Fitting a minibinder to a bacterial NUDIX hydrolase

This site on a bacterial NUDIX hydrolase mixes aromatic and aliphatic side chains with charges of both signs, spread over helices, strands and loops. A binder must cover nonpolar surface while supplying partners for any polar groups it takes out of water.

Target sequence: MIASAEAKYGAPREISLQFEISESELALVRGSRKHERSHDITLFIFDDQRIALIRKPTFPPGAYRAPSGGLEPGEPLERGARREAREETGLEIKLERYLLRVRANFTFGLETEPWTTHVFKARVVSGSLAPVDVSEIEAAKWGTIAELQGPIRDVLVCSGTGLLAYRVALTDATVEVLSELEEKNAD

Starting minibinder, 69 residues: MERYFSLLVSLDSGFPPDLDPSAFRRRRGRPDPERGPLFVVEEPEDTPEARAFLEWLRENPEELRDSGF

All structures and binding effects described here come from a model, and experiments might show otherwise.

At the start, the binder's terminal F69 lies among target V29, F106, W115, L163 and Y166, while its first strand runs past target S24 and L28. All mutations are in the binder, and each design is made from and compared with the best design so far.

The first design is S6→T + R35→N + D66→I. Binder D66 forms a salt bridge with target K56, hydrogen-bonds to T58 and touches L28, though it sits near the like-charged E136. Binder S6 grazes target T58, and binder R35 has no steady partner. The combination is predicted to impair binding severely, leaving no reliable bound arrangement. Losing the salt bridge is a plausible cause.

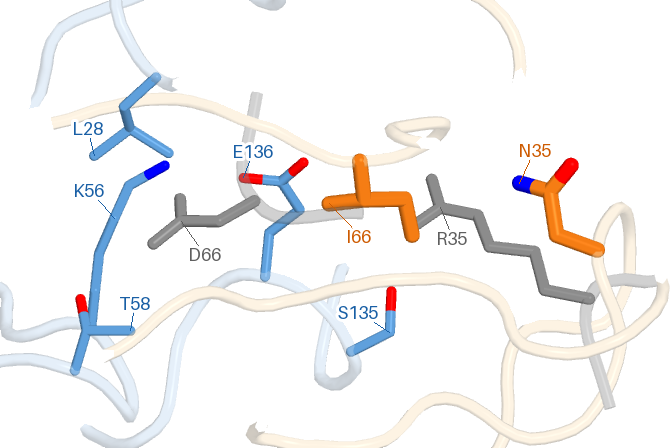
D66→I and R35→N near target L28, K56, T58 and E136, with old side chains gray, new ones orange and target residues blue. The close-ups each come from a single predicted structure, whose polar contacts are dashed; some don't hold up in repeat predictions, and the text doesn't count them.

In L7→P + R35→E, only the leucine has target partners, S24 and L28. A large impairment of binding is predicted, and the binder cannot be placed with confidence. Proline lacks a backbone NH and may disrupt the first strand.

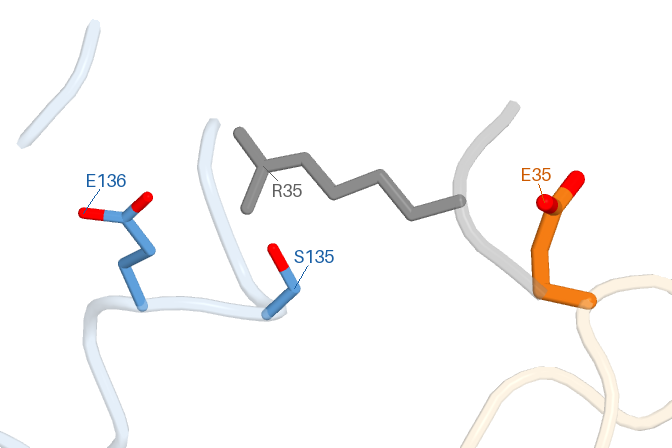
R35→E near target S135 and E136, with the variant overlaid on the earlier pose.

R27→Y + R30→M + V40→D replaces an arginine that bonds to the backbone of target P57 and pairs with E138, another that rests on target V134, and a valine against target P57. This is predicted to impair binding greatly. No dependable complex emerges, perhaps because a salt bridge disappears while a carboxylate enters a nonpolar contact.

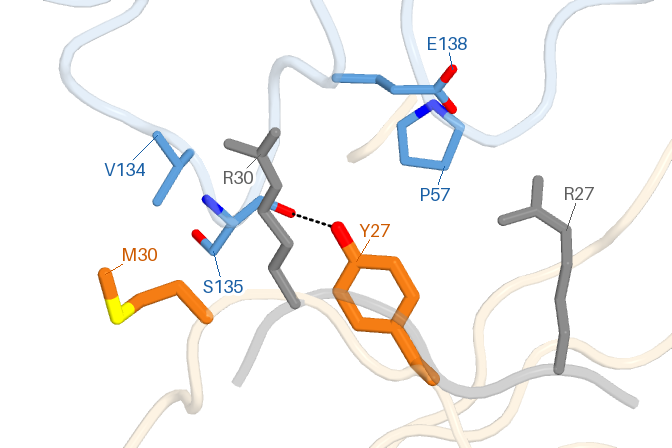
R30→M and R27→Y beside target P57, V134, S135 and E138.

L54→E + R58→V alters the binder's helix, where L54 leans on target E23 and S24 and the arginine brushes E23. The pair is predicted to impair binding sharply, with no settled placement. The new glutamate may be repelled by target E23 just as a nearby positive charge is removed.

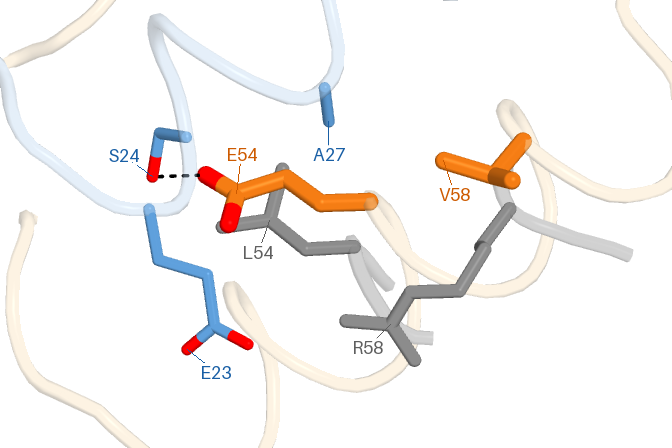
L54→E and R58→V with target E23, S24 and A27.

P37→N + L64→F changes a proline without steady contacts and a leucine against target A27 and L28. It is predicted to impair binding, so the starting design remains the best so far. The phenylalanine keeps both partners and reaches target G31, but binder L7 leaves target S24. The larger ring may shift how the binder sits.

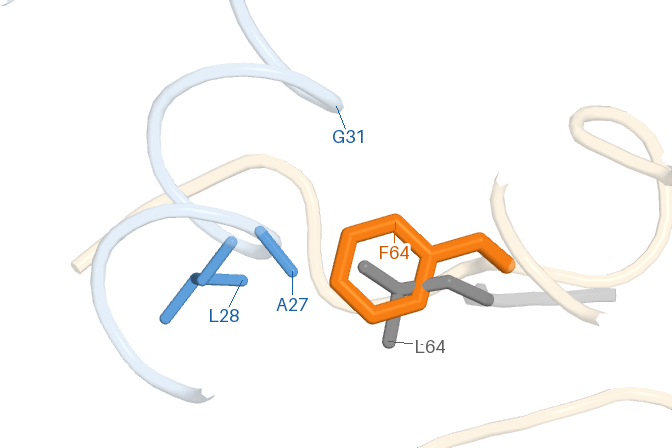
L64→F against target A27, L28 and G31.

In F5→M + R30→H + S67→R, the first two residues touch target S24 and V134 respectively, while the serine hydrogen-bonds to target E136 and, through its backbone, to S32. These mutations are predicted to improve binding, and all are carried forward. Binder M5 and H30 keep the old partners, and R67 forms a salt bridge and a backbone hydrogen bond with target E136. Binder S6 and E45 also gain hydrogen bonds, to target T58 and S22 respectively. Charge pairing may help, though no mutation is tested alone.

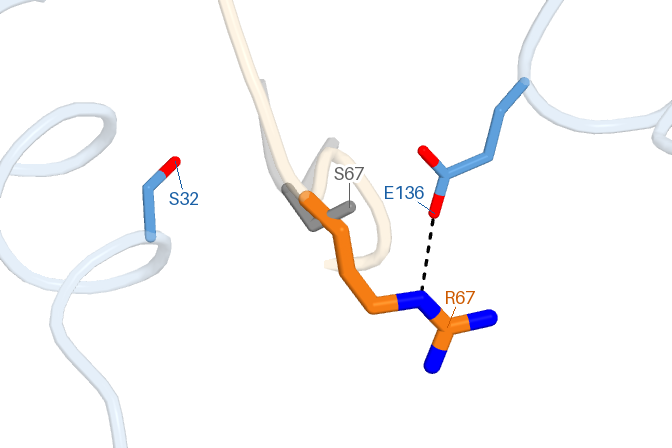
S67→R with target S32 and E136.

V40→M + R67→H + F69→Y changes the valine on target P57, the arginine paired with target E136, and the ring in the nonpolar pocket. The model predicts badly impaired binding and finds no convincing arrangement. Burying a hydroxyl could be costly, as could trading arginine for a mostly neutral histidine.

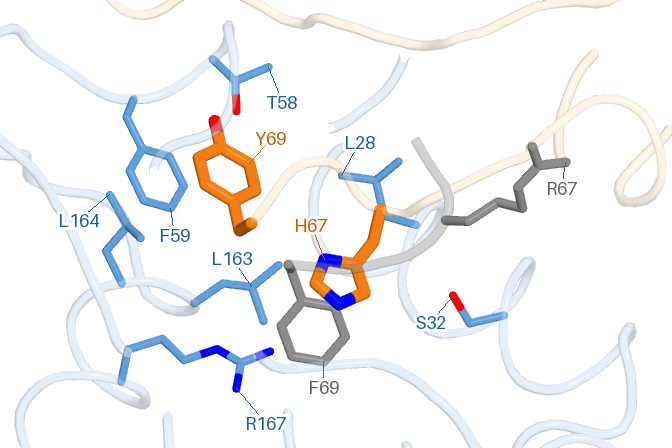
F69→Y and R67→H among target L28, S32, F59, L163 and R167.

L7→Y + L8→S replaces two strand leucines, one on target L28 and the other skimming target P57, T58, S135 and E136. It is predicted to impair binding heavily, and the complex becomes uncertain. Tyrosine may fit poorly, while serine gives up nonpolar surface.

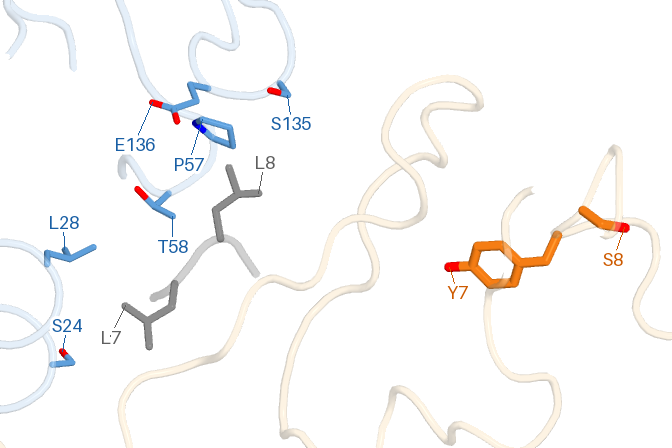
L7→Y and L8→S overlaid on the earlier pose, near target S24, L28, P57 and E136.

In M5→A + S6→E + S10→F, the methionine touches target S24, binder S6 bonds to the backbone of target T58, and binder S10 has no regular partner. Binding is predicted to be much impaired. With no trustworthy placement, one can only suspect lost packing at position 5 and a glutamate too long for serine's hydrogen bond.

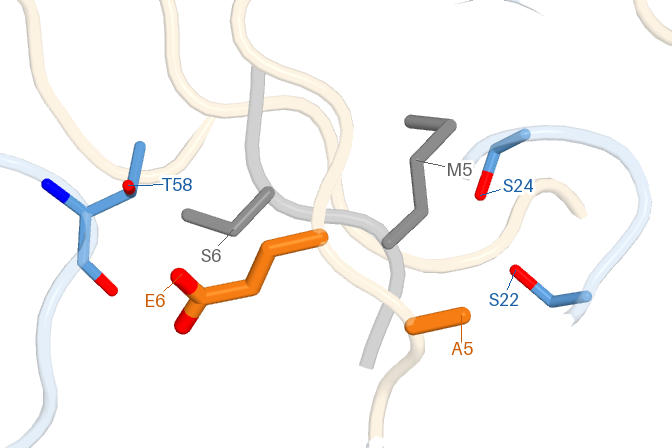
M5→A and S6→E with target S22, S24 and T58.

R51→M + L54→F + R67→K changes, in order, a glancing contact with target E23, packing against E23 and S24, and the salt bridge to E136. The set is predicted to impair binding strongly, and no clear complex forms. Lysine preserves the charge at position 67, so side-chain shape or the helix mutations may be responsible.

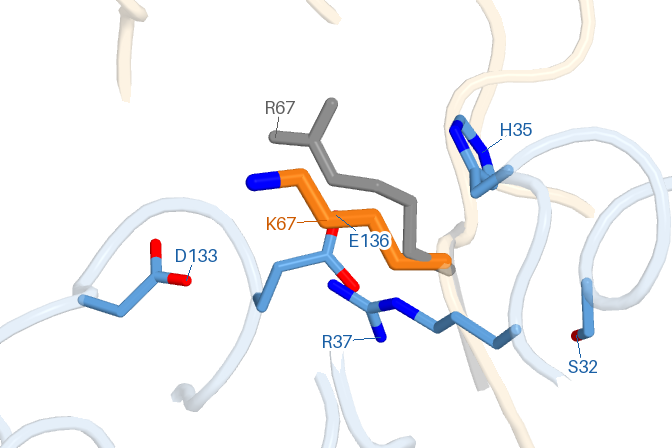
R67→K near target S32, H35, R37, D133 and E136.

E45→A + R67→L removes a glutamate that hydrogen-bonds to target S22 and S24, along with the arginine on target E136. Together they are predicted to impair binding greatly. The alanine makes no lasting contact, and the leucine turns to target G31 and S32. That packing apparently cannot repay the loss of polar contacts at two places.

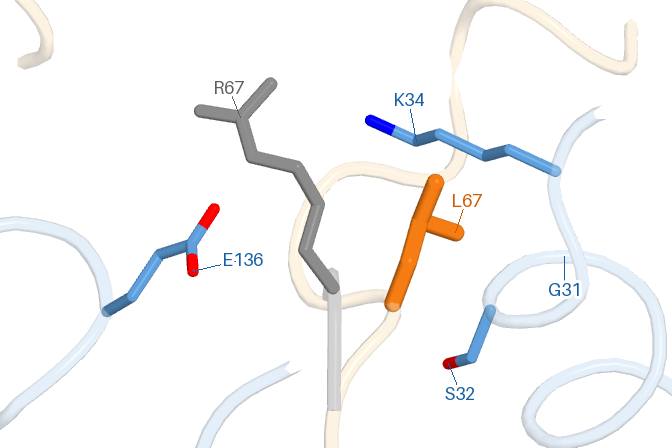
R67→L with target G31, S32, K34 and E136.

In R26→I + R65→Y, binder R26 has no steady contact and binder R65 only grazes target E136. This design is predicted to improve binding and becomes the best so far. The tyrosine lies against target S135 and E136, and the backbones of binder H30 and P31 now bond to S135, although binder R67 loses its backbone bond to target E136. The ring may help seat this target loop, but an indirect contribution from isoleucine, which suits strands, is also possible.

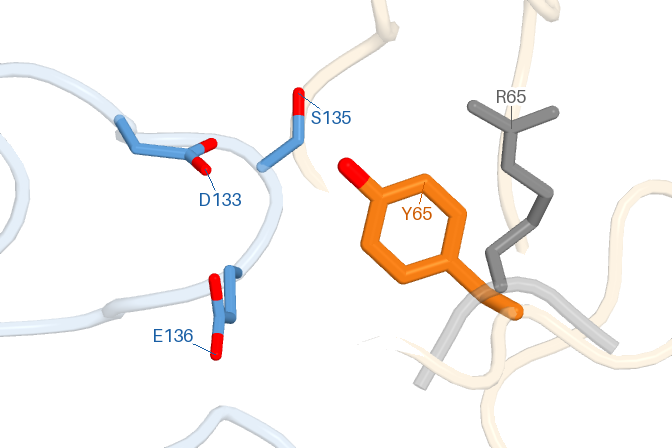
Binder R65→Y beside target D133, S135 and E136.

E43→A + R67→P changes a glutamate without a steady partner and an arginine that now merely rests on target E136. Improved binding is predicted, and both mutations are kept. The proline meets target G31 and S32, with a backbone hydrogen bond to S32, while binder E45 gains a bond to the backbone of target E23. Proline may stiffen the loop in a suitable shape. Since leucine reaches the same two residues, the earlier impairment with R67→L may owe much to the accompanying E45→A.

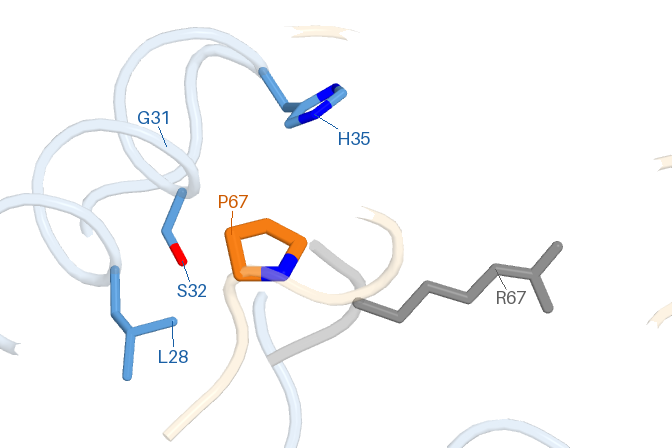
R67→P near target L28, G31, S32 and H35, with the old binder overlaid on the new pose.

M5→Q + P61→Q + F69→M alters the methionine on target S24, a proline brushing target K34, and the ring among target L28, V29, F106, W115 and L163. It is predicted to impair binding severely. Binder Q5 keeps its partner, Q61 has none, and M69 stays in the pocket but misses target L28. The backbone bonds to target S135 are also lost. A flexible chain may fill the pocket less well than a flat ring.

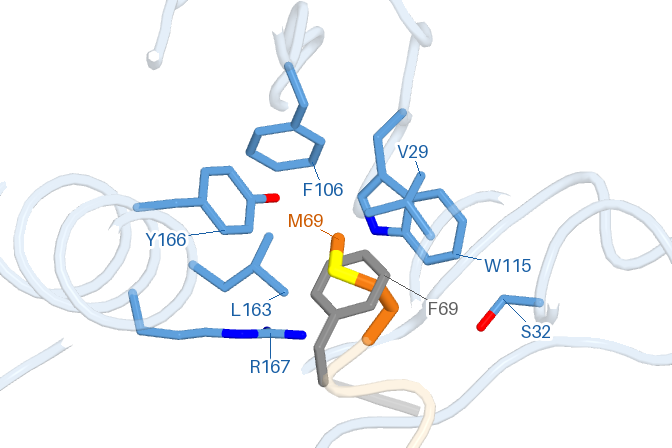
F69→M among target V29, F106, W115, L163 and R167.

M1→W + L7→P replaces residues touching target C158 and L28 respectively. The prediction is a large impairment of binding. Tryptophan finds no stable partner, proline only skims target T58, and binder M5 leaves target S24, consistent with a distorted first strand.

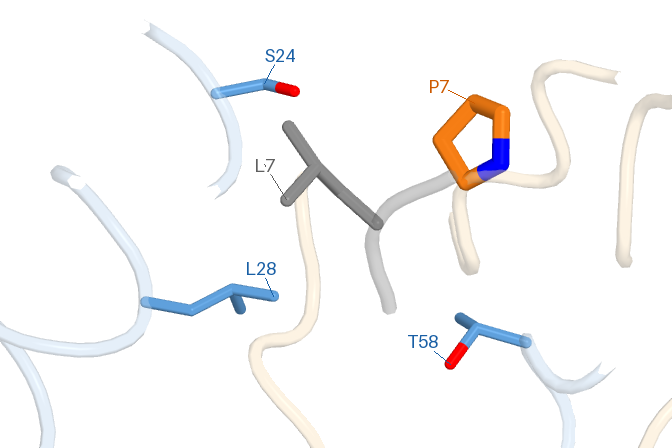
L7→P with target S24, L28 and T58.

E45→D + F69→I shortens the glutamate bonded to target S22, E23 and S24 and replaces the ring in the pocket. The pair is predicted to impair binding. Isoleucine touches the same pocket residues, though its backbone bond moves from target R65 to R167, whereas aspartate scarcely reaches target S22 and S24. The shorter reach is a likely cause, and losing the ring may add to it.

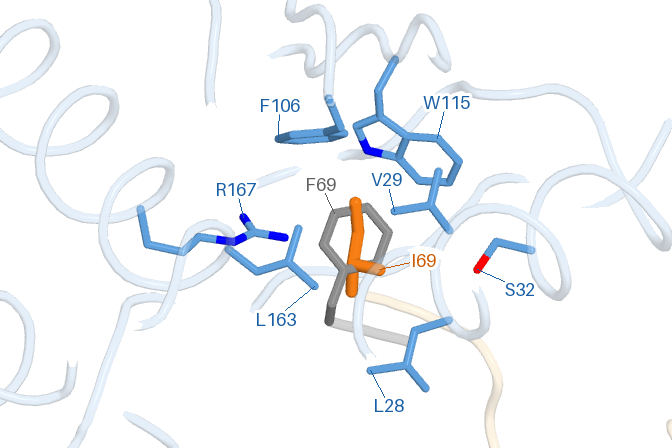
F69→I among target L28, V29, F106, W115, L163 and R167.

The best design overall carries F5→M + R26→I + R30→H + E43→A + R65→Y + S67→P. Its interface is modelled with confidence, and these mutations are predicted to improve binding greatly over the start.

Final sequence: MERYMSLLVSLDSGFPPDLDPSAFRIRRGHPDPERGPLFVVEAPEDTPEARAFLEWLRENPEELYDPGF

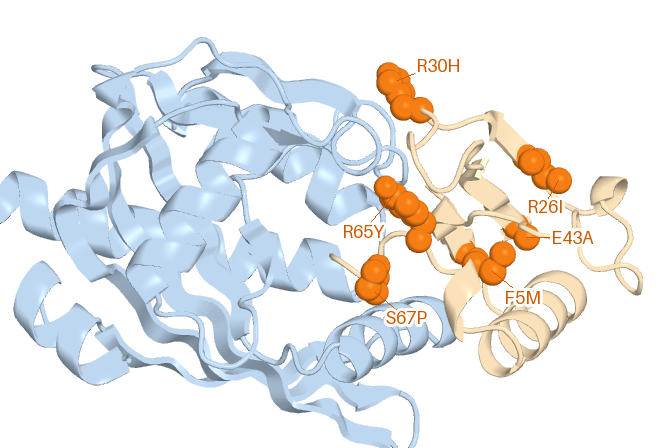
The final complex, with the target pale blue, the binder pale orange and side chains that differ from the start as orange spheres.

Because the mutations come in groups, preferences at single positions remain inferences. The predictions favor phenylalanine at binder position 69, in the pocket around target F106 and W115, and leucines at positions 7, 54 and 64 along the target helix bearing S24 and L28. Around these they favor polar groups of suitable length: glutamate at 45 for target S22 to S24, serine at 6 for the backbone of target T58, and aspartate at 66 for target K56. Binder R27 and V40 are best retained beside target P57, with tyrosine at 65 against target S135 and E136 and proline at 67 against target G31 and S32. The predictions disfavor proline in the first strand, acids at positions 40 and 54, aromatic replacements for the three leucines, and a shorter side chain at position 45.